# Nanobody substitutions at the interface with a Streptomyces oxidase family protein

The target is a pyridoxamine 5'-phosphate oxidase family protein from Streptomyces, or possibly one domain of it.

Target sequence: MKSDPAVTTPSSPAVSMPGRQMEELSADEALQLLGTVELGRIVFTRHALPAVRPVNHLLDAGDIIVQVQDGSTLAAVLAAQGDAGVVVAYEADVIDQGERLGWSVVATGYATVVTAPSEIERYGHLLQPWVEGTASGAIRIRPDIVTGFRLRESST

Starting nanobody, numbered sequentially along the chain: QVQLVESGGGLVQPGGSLRLSCAASGFTISFSIMGWYRQAPGKQRELVARFGALNLAKYADSVKGRFTISGDNAKNTVYLQMNSLKPEDTAVYYCNALLGSYRPDRPVEDYWGQGTQVTVSS

Computed backbone of the complex, before any changes:
């Protein structure tokens, strides 16, 4: 087992499972990976408590577009805020627990309701919901802070 | 330029199998969400299967357990394995790619193939 990032260096003998290296992602790499999946988690504050919801998304011109269902807690929070929006975090990942390989991305920024009728219609056609229900709108998250990591095999 | 070219459709007996292929060019399938849709005469186009990174796939309820979507990154090709075909599977099948964009000057776009006919004869 080895933690050193050596090129082709042989590993020391170990009795445990192989270690993984954690690589920090650039913001562009992280957002590109976010665009390869359709499911993530939006994290927001409701009544001073954290809330987390699984949601469908796509990336449009650097923005995260999230489908919301009619009557959801998230829709209610954003409706109450109007044009002001709320700060949210958005997380998506693909991690194989058996191989302990994959990636995770978090984007933090303001979420606002999509109000332009043409965009509402366009996103309604492009988003493919993973959770059944009546989809009634879309939310735009502008990523201000984007971080992420990748778990990969150690070359030694 | 982005192109999606479907193949593998045809006439098949009920209970039979077909494998559809979608050869992609102009982009790398591992960086997009790929899918198969179908449209029967007189009906709206409906989702059949979709997947993105690491083969996380979603299927329409009507095809679960019978159809499998997969990708070959080396060939830049997406497949739909269709088993236990039924007459109600008769439709034109379309490949779709959703290309999300992190770049502020590039909107999200989707692309469609021209379709391949699948007919399950009675």
């Amino acid at each position: 087992m080895k933690s050193d990032p050596a090129v082709t260096t042989p590993s020391s003998p170990a009795v445990s499972m192989p270690g993984r290296q954690m690589e920090e992602l650039s913001a562009d790499e992280a957002l590109q990976l976010l665009g390869t999946v359709e499911l993530g988690r939006i994290v927001f504050t409701r009544h001073a408590l954290p809330a987390v919801r699984p949601v469908n998304h796509l990336l449009d011109a650097g923005d995260i577009i999230v489908q919301v269902q009619d009557g959801s807690t998230l829709a209610a929070v954003l409706a109450a805020q109007g044009d002001a929006g709320v700060v949210v975090a958005y997380e998506a990942d693909v991690i194989d627990q058996g191989e302990r390989l994959g990636w995770s991305v978090v984007a933090t920024g303001y979420a606002t309701v999509v109000t332009a009728p043409s965009e509402i219609e366009r996103y309604g056609h492009l988003l493919q919901p993973w959770v059944e229900g009546t989809a009634s709108g879309a939310i735009r998250i502008r990523p201000d802070i984007v971080t992420g990591f990748r778990l990969r095999e150690s070359s030694t | 330029q982005v192109q999606l070219v479907e193949s593998g459709g045809g006439l098949v007996q009920p209970g039979g199998s077909l494998r559809l292929s979608c050869a992609a060019s102009g982009f790398t399938i591992s960086f997009s969400i790929m899918g198969w849709y179908r449209q029967a005469p007189g009906k709206q186009r409906e989702l059949v299967a979709r997947f993105g990174a690491l083969n996380l796939a979603k299927y329409a309820d009507s095809v679960k357990g019978r159809f499998t979507i997969s990708g070959d990154n080396a060939k830049n090709t997406v497949y739909l394995q269709m088993n236990s075909l039924k007459p109600e599977d008769t439709a034109v099948y379309y490949c779709n790619a959703l290309l999300g964009s992190y770049r502020p000057d590039r909107p999200v776009e989707d692309y469609w193939g021209q379709g391949t006919q699948v007919t399950v004869s009675s």

Every structure and binding effect described here is a computed estimate, presumably reasonable but not measured.

## Contacts around the target's Thr36 and Glu38

The first variant combines Ile33Ala in CDR1 with Ala57Val in CDR2 and is predicted to destabilize the complex severely. Ile33 rests against the target's Thr36, Val37 and Glu38, whereas Ala57 has no consistent partner. The variant cannot be placed reliably on the target. Shortening the isoleucine plausibly leaves a gap, although the two substitutions cannot be judged separately.

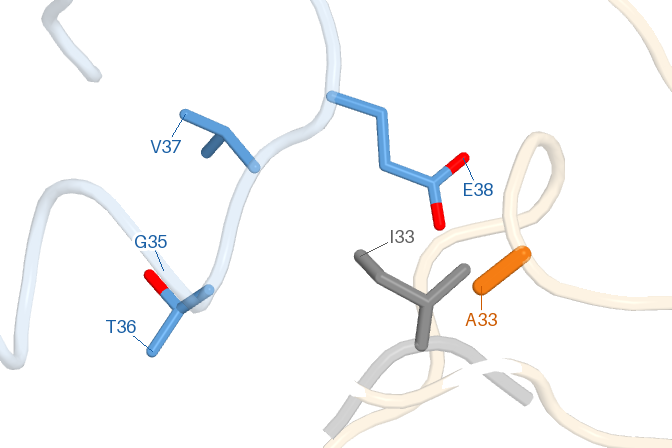
Ile33Ala beside target residues Gly35 to Glu38, with the old side chain in gray, the new one in orange and the target in blue. In every panel, a dashed line is a polar contact in that particular model; the text counts only contacts that most of the models share.

Gly52Ala in CDR2 with Tyr102Phe in CDR3 scores far below the starting design, which remains the current lead. Gly52 only grazes the target's Thr36, while Tyr102 lies against its helical residues Asp28, Leu31 and Gln32. Again no dependable binding arrangement emerges. The added methyl group may crowd CDR2, or the tyrosine hydroxyl may matter.

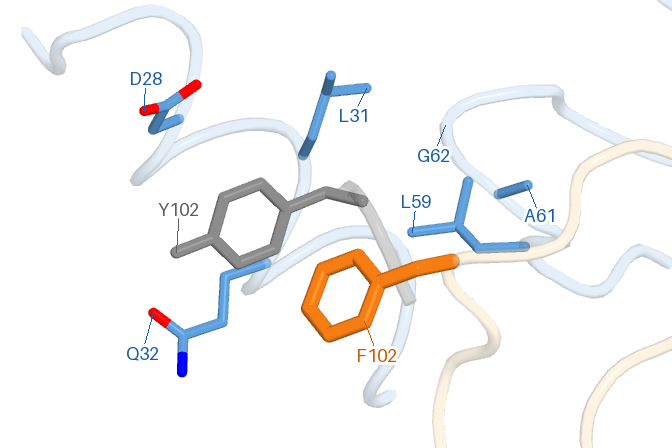
Tyr102Phe, laid onto the earlier design's pose, near target Asp28, Leu31 and Gln32.

Lys58Arg in CDR2 with Asp110Glu in CDR3 is predicted to improve binding, and both are carried forward. Lys58 hydrogen-bonds to the backbone of target Pro129 and leans on Trp130. Arginine keeps the Trp130 contact and exchanges that bond for a salt bridge with target Glu38. Glu110 stays against target Leu126, as the aspartate did, and adds a hydrogen bond to His125. Both substitutions preserve charge while extending reach, and either could account for the gain.

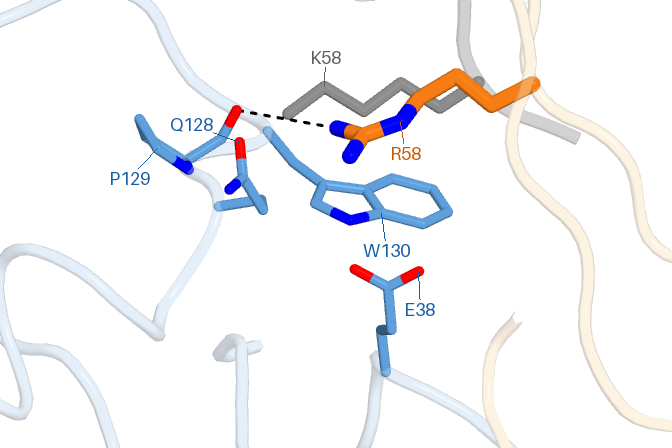
Lys58Arg with target Glu38, Gln128, Pro129 and Trp130.

## The target's Val94 and the helix around Gln32

Leu54Gly in CDR2 is predicted to be beneficial and joins the current lead. The leucine sits against target Val94, which glycine scarcely reaches, and the binder's Arg58 also loses its salt bridge with Glu38. These losses do not explain the gain. Glycine may allow the loop a less strained backbone conformation.

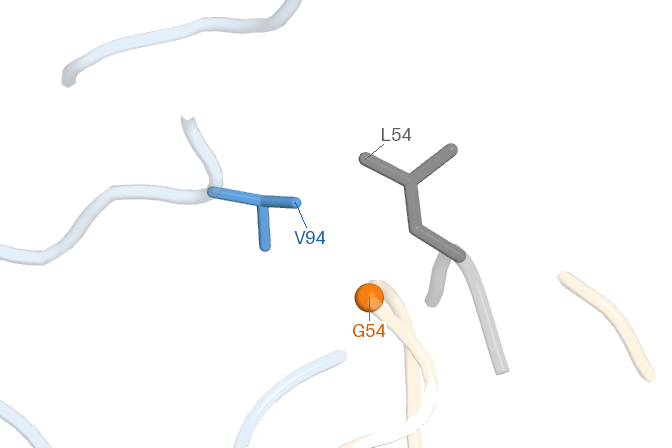
Leu54Gly next to target Val94.

Tyr102Glu in CDR3 scores below the current lead. The ring's contacts with target Asp28, Leu31 and Gln32 give way to a backbone hydrogen bond with Gln32. The binder's Ser101 now engages Gln32 and Gly35, and its Pro104 meets Leu31, but Ser101 loses its backbone pairing with target Leu59, Ala61 and Gly62. Tyrosine therefore seems both to cover the helix and to hold CDR3 in register, tasks poorly suited to a flexible, charged side chain.

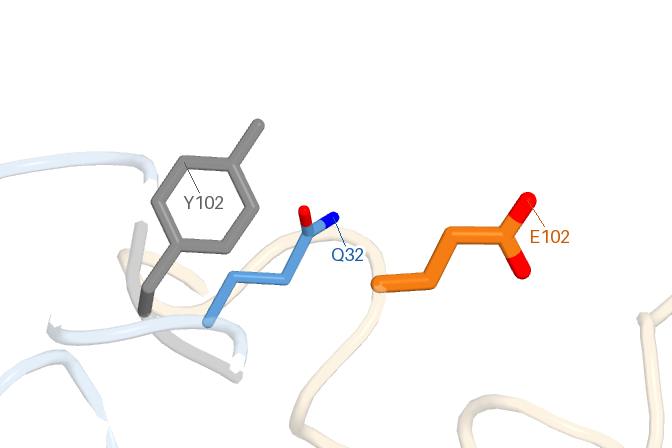
Tyr102Glu and target Gln32, with the old binder laid onto the new pose.

In CDR1, Phe31Leu is predicted to be neutral and is not retained. Phenylalanine here only brushes target Gln32, Gly35 and Thr36, and leucine brushes Gln32 and Thr36. Such light contact apparently does not require an aromatic ring.

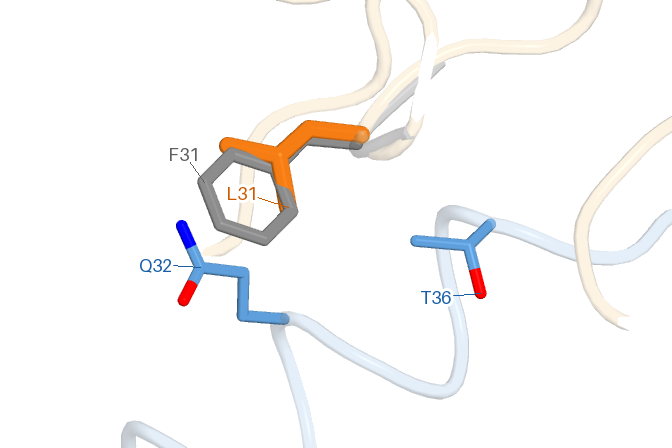
Phe31Leu beside target Gln32 and Thr36.

Together, Ile33Arg in CDR1, Gly54Val in CDR2 and Tyr102Asn in CDR3 are predicted to impair binding greatly. Arg33 bonds to the backbone of target Val37 and His57 and lies along Glu38 and Leu58, but gives up Thr36. Val54 restores contact with target Val94, and Asn102 bonds to the Asp28 backbone and touches Leu31 while losing Gln32. The binder's Ala53 also loses its packing and backbone bond with Thr36, and its Arg50 leaves Gln128. The new bonds appear not to repay these losses.

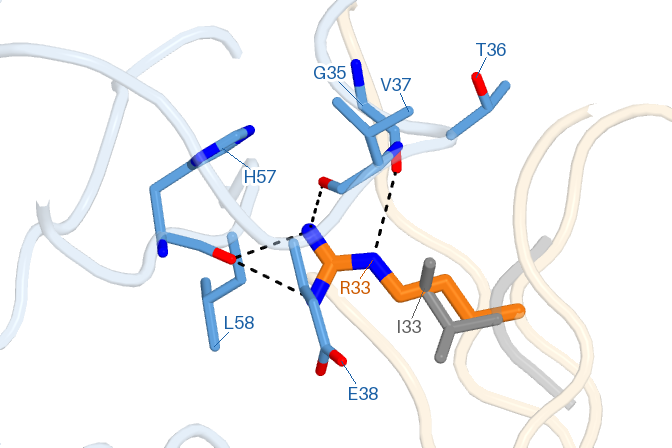
Ile33Arg among target Thr36, Val37, Glu38, His57 and Leu58.

## The target's Leu58 to Gly62 and its Leu126 region

Arg103Trp in CDR3 is predicted to be harmful. Both residues make only glancing contact with target Ala61 and Gly62, so the contacts offer no explanation. The change in charge or an effect on loop shape might be responsible.

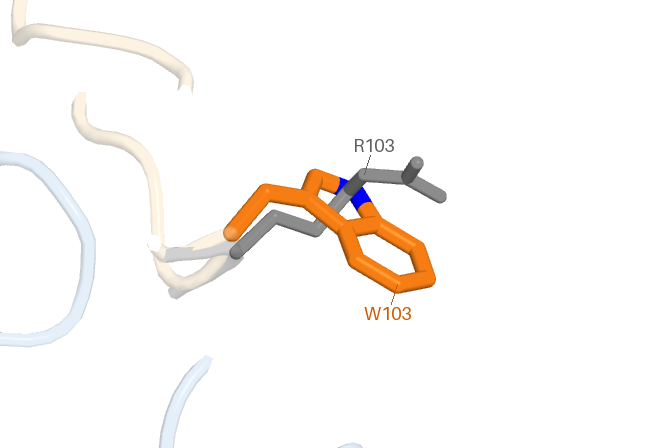
Arg103Trp, with no target residue close enough to be drawn.

Arg58Leu in CDR2, with Ser101Tyr and Glu110Asn in CDR3, scores far below the current lead. In the lead, Arg58 bonds to the backbone of target Gln128 and Pro129 and rests on Trp130, Ser101 pairs its backbone with Leu59, Ala61 and Gly62, and Glu110 lies against Leu126. The variant has no trustworthy docked structure. A leucine side chain cannot donate hydrogen bonds, and tyrosine may be too large where the backbones meet, but neither effect is isolated.

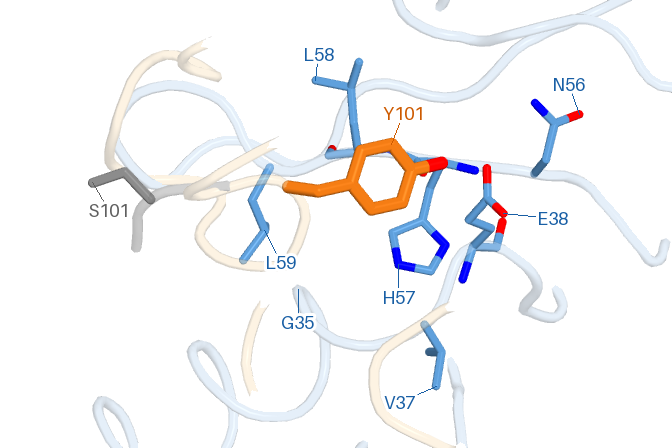
Ser101Tyr, laid onto the earlier design's pose, near target Gly35, Val37 and Asn56 to Leu59.

Phe31Ala in CDR1, Gly54Leu in CDR2 and Glu110Arg in CDR3 are jointly predicted to be highly deleterious. Ala31 keeps only a faint contact with target Thr36, and Leu54 returns to Val94. Arg110 trades packing on target Leu126 for a bond to its backbone and contact with Pro129. The nanobody shifts, breaking the hold of its framework Tyr37 and its Arg50 on Gln128, along with the backbone bond from Ala53 to Thr36. The charge reversal may contribute, although the variant also undoes the favorable Leu54Gly.

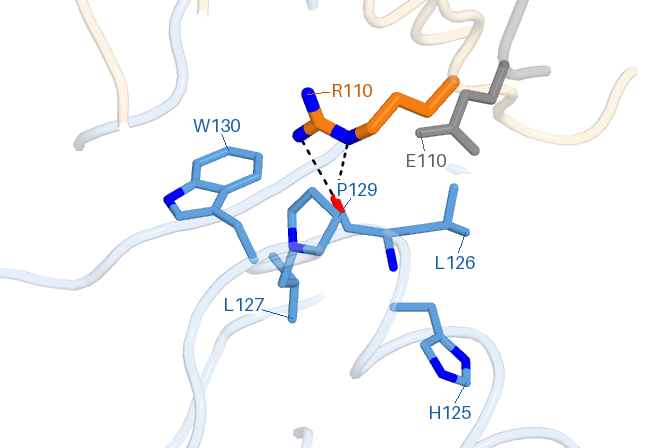
Glu110Arg near target His125, Leu126, Pro129 and Trp130.

Leu56Asn in CDR2, with Gly100Asn and Val108Ala in CDR3, is predicted to stabilize the complex, and this variant becomes the current lead. Gly100 hardly reaches target Leu59, whereas Asn100 hydrogen-bonds to the backbone of Gly35 and Leu59 and fits against both, as well as Leu58. Ala108 gives up the valine's contact with target Leu58 but keeps its packing and backbone bond with Asp60 and regains a backbone bond with Arg122. Asn56 grazes target Val37, where leucine had no steady partner. The new amide at 100 is the likeliest source of the gain, perhaps given room by the smaller alanine, but no variant tests it alone.

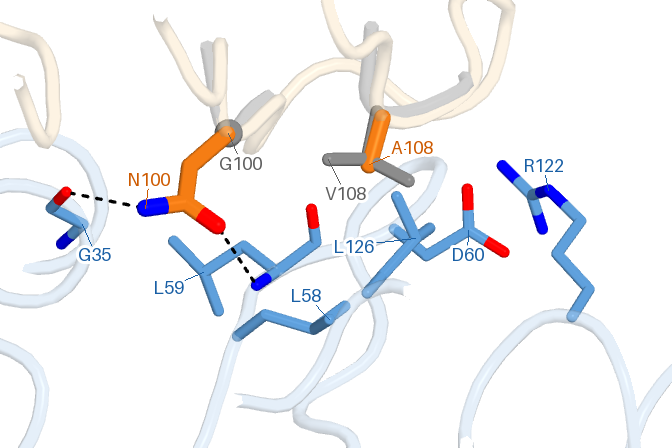
Val108Ala and Gly100Asn with target Gly35, Leu58, Leu59, Asp60 and Arg122.

The adjacent CDR3 substitutions Asn100Ser and Ser101Trp are predicted to be very harmful. Asn100 bridges target Gly35 and Leu59, while Ser101 pairs with the backbone of Leu59, Ala61 and Gly62, and the variant finds no credible placement. Serine may be too short to span the gap, and tryptophan, like tyrosine before it, may not fit at 101.

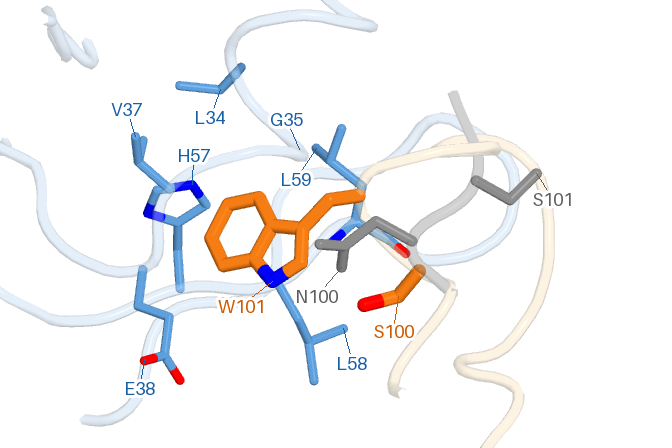
Ser101Trp and Asn100Ser, laid onto the earlier design's pose, near target Gly35, Leu58 and Leu59.

## CDR1 and the contacts on either side

Ser30Trp and Ile33Arg in CDR1, with Leu98Ile in CDR3, score far below the current lead. Trp30 turns a slight touch on target Thr36 into firm packing, and Ile98 settles on Leu126 and Gln128, where leucine only skims Leu58 and Leu126. Arg33 keeps Glu38 but leaves Thr36 and Val37, bonding instead to the backbone of target His57, Leu126 and Leu127. The binder's Phe31 gains contact with Gly35, but its Ala53 loses the Thr36 bond, Arg50 its packing on Glu38, and Arg58 its Gln128 bond. Added contacts again seem to come at the expense of established ones.

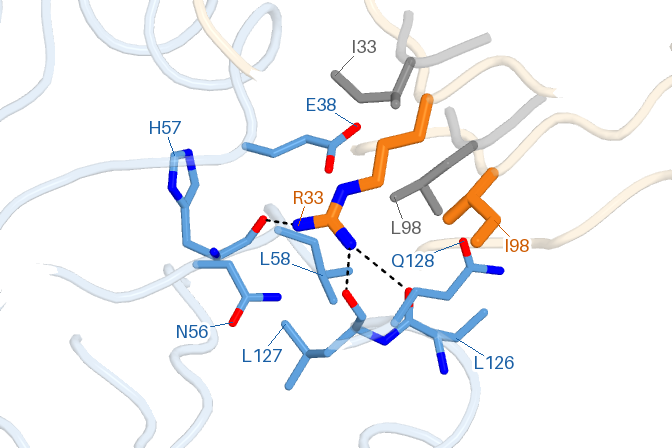
Ile33Arg and Leu98Ile with target Glu38, His57 and Leu126 to Gln128.

Phe31Asn in CDR1, Arg58Leu in CDR2 and Asn100Tyr in CDR3 are predicted to destabilize the complex strongly. The original residues engage target Gln32, the Gln128 to Trp130 loop, and Gly35 with Leu58 and Leu59, respectively. No reliable complex is modelled for the variant. It removes hydrogen-bond donors at 58 and may overfill the space at 100, so several causes are possible.

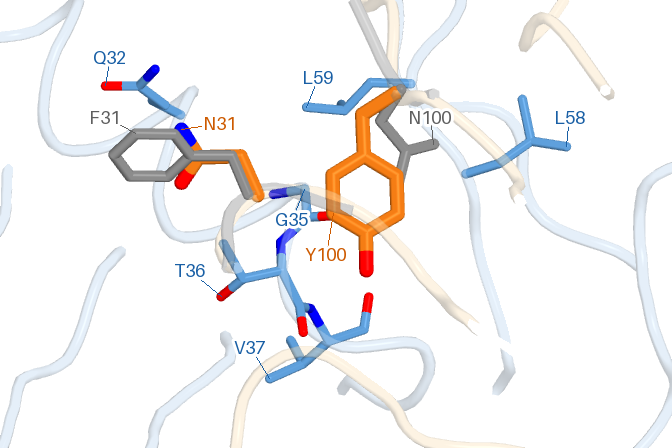
Asn100Tyr and Phe31Asn, laid onto the earlier design's pose, near target Gln32, Gly35, Leu58 and Leu59.

Combining Ile33Val in CDR1, Arg58Gly in CDR2 and Leu98Ile in CDR3 is predicted to impair binding severely. Valine shortens the side chain that covers target Thr36 to Glu38, glycine removes the one serving Gln128 to Trp130, and Leu98 has only light contacts to lose. The variant's position on the target is unresolved. Losing arginine is the most drastic chemical change, so the result says little about valine itself.

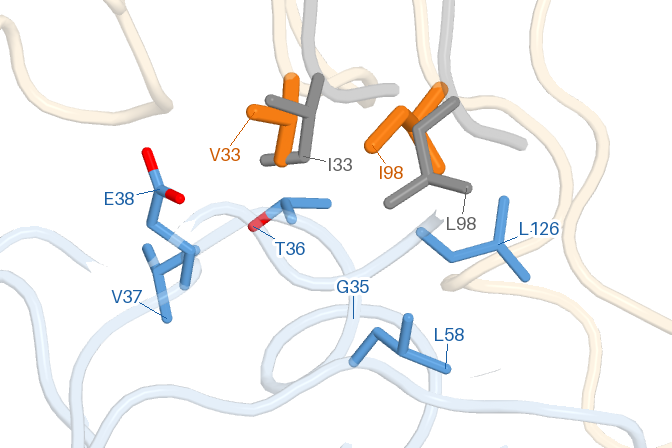
Ile33Val and Leu98Ile near target Thr36, Val37, Glu38, Leu58 and Leu126.

Arg58Pro in CDR2 with Tyr102Asp in CDR3 is predicted to be strongly deleterious. Proline keeps none of the arginine's contacts with target Gln128, Pro129 and Trp130. Aspartate retains Leu31 but loses Asp28 and Gln32, and the binder's Phe31 also parts from Gln32. Separate regions of the interface thus weaken together, and the new acid may be repelled by target Asp28.

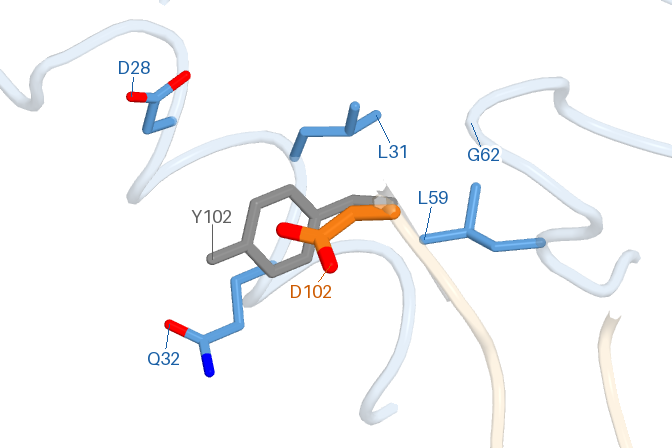
Tyr102Asp near target Asp28, Leu31 and Gln32.

Ile33Arg in CDR1 with Ser101Asn in CDR3 scores far below the current lead. Asn101 preserves the backbone pairing with target Leu59, Ala61 and Gly62. Arg33 again abandons Thr36, bonding to the Val37 and His57 backbone and lying on Glu38 and Leu58. Meanwhile the binder's Arg50 loses Gln128, and its Arg58 loses the bonds to Gln128 and Pro129. Every variant with Arg33 disturbs CDR2 contacts, which implicates this long, charged side chain, although it never appears alone.

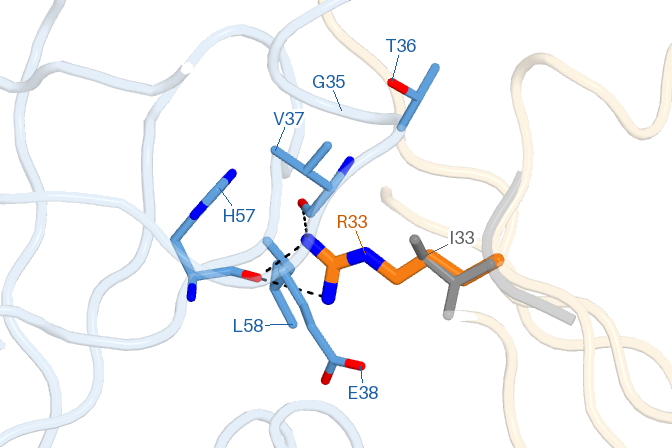
Ile33Arg with target Thr36, Val37, Glu38, His57 and Leu58.

## What the target asks of a binder

The best design overall carries Leu54Gly, Leu56Asn, Lys58Arg, Gly100Asn, Val108Ala and Asp110Glu. It scores far above the starting nanobody, and its interface is predicted with confidence.

Final sequence: QVQLVESGGGLVQPGGSLRLSCAASGFTISFSIMGWYRQAPGKQRELVARFGAGNNARYADSVKGRFTISGDNAKNTVYLQMNSLKPEDTAVYYCNALLNSYRPDRPAEEYWGQGTQVTVSS

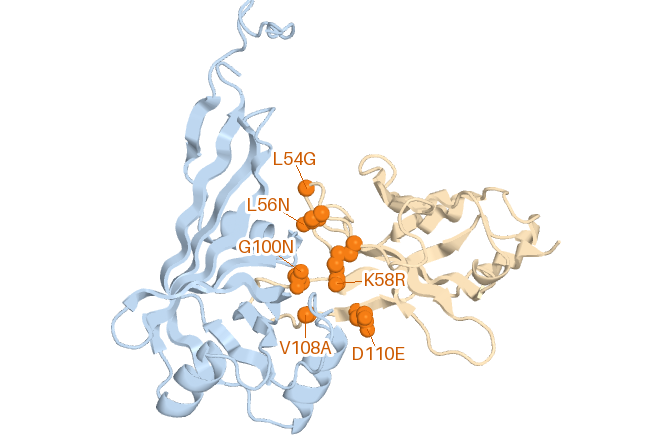
The whole final complex, with the target in pale blue, the binder in pale orange and the side chains that differ from the start as orange spheres.

The predictions favor a CDR3 whose backbone bonds to the target's Leu59 to Gly62 through binder residues Ser101, Arg106 and Ala108. Around this pairing they favor a compact amide at 100 to bridge target Gly35 and Leu59, a small residue at 101, tyrosine at 102 to cover the Asp28 to Gln32 helix, and glutamate at 110 beside His125 and Leu126.

Elsewhere they favor a branched hydrophobic residue, Ile33, against target Thr36 to Glu38, with the binder's Ala53 bonded to the Thr36 backbone and its Arg50 forming a salt bridge with Glu38. The target's Gln128 to Trp130 loop is served by hydrogen-bond donors, namely Tyr37 and Arg58. Glycine is preferred to leucine at 54, while position 31 accepts either phenylalanine or leucine.

Glutamate at 102 and tryptophan at 103 are each predicted to be harmful on their own. With less certainty, because they occur only in combinations, the predictions also argue against arginine or smaller residues at 33, bulky aromatics at 100 or 101, and loss of the basic side chain at 58. New contacts appear to be of little value when they displace the existing backbone hydrogen bonds.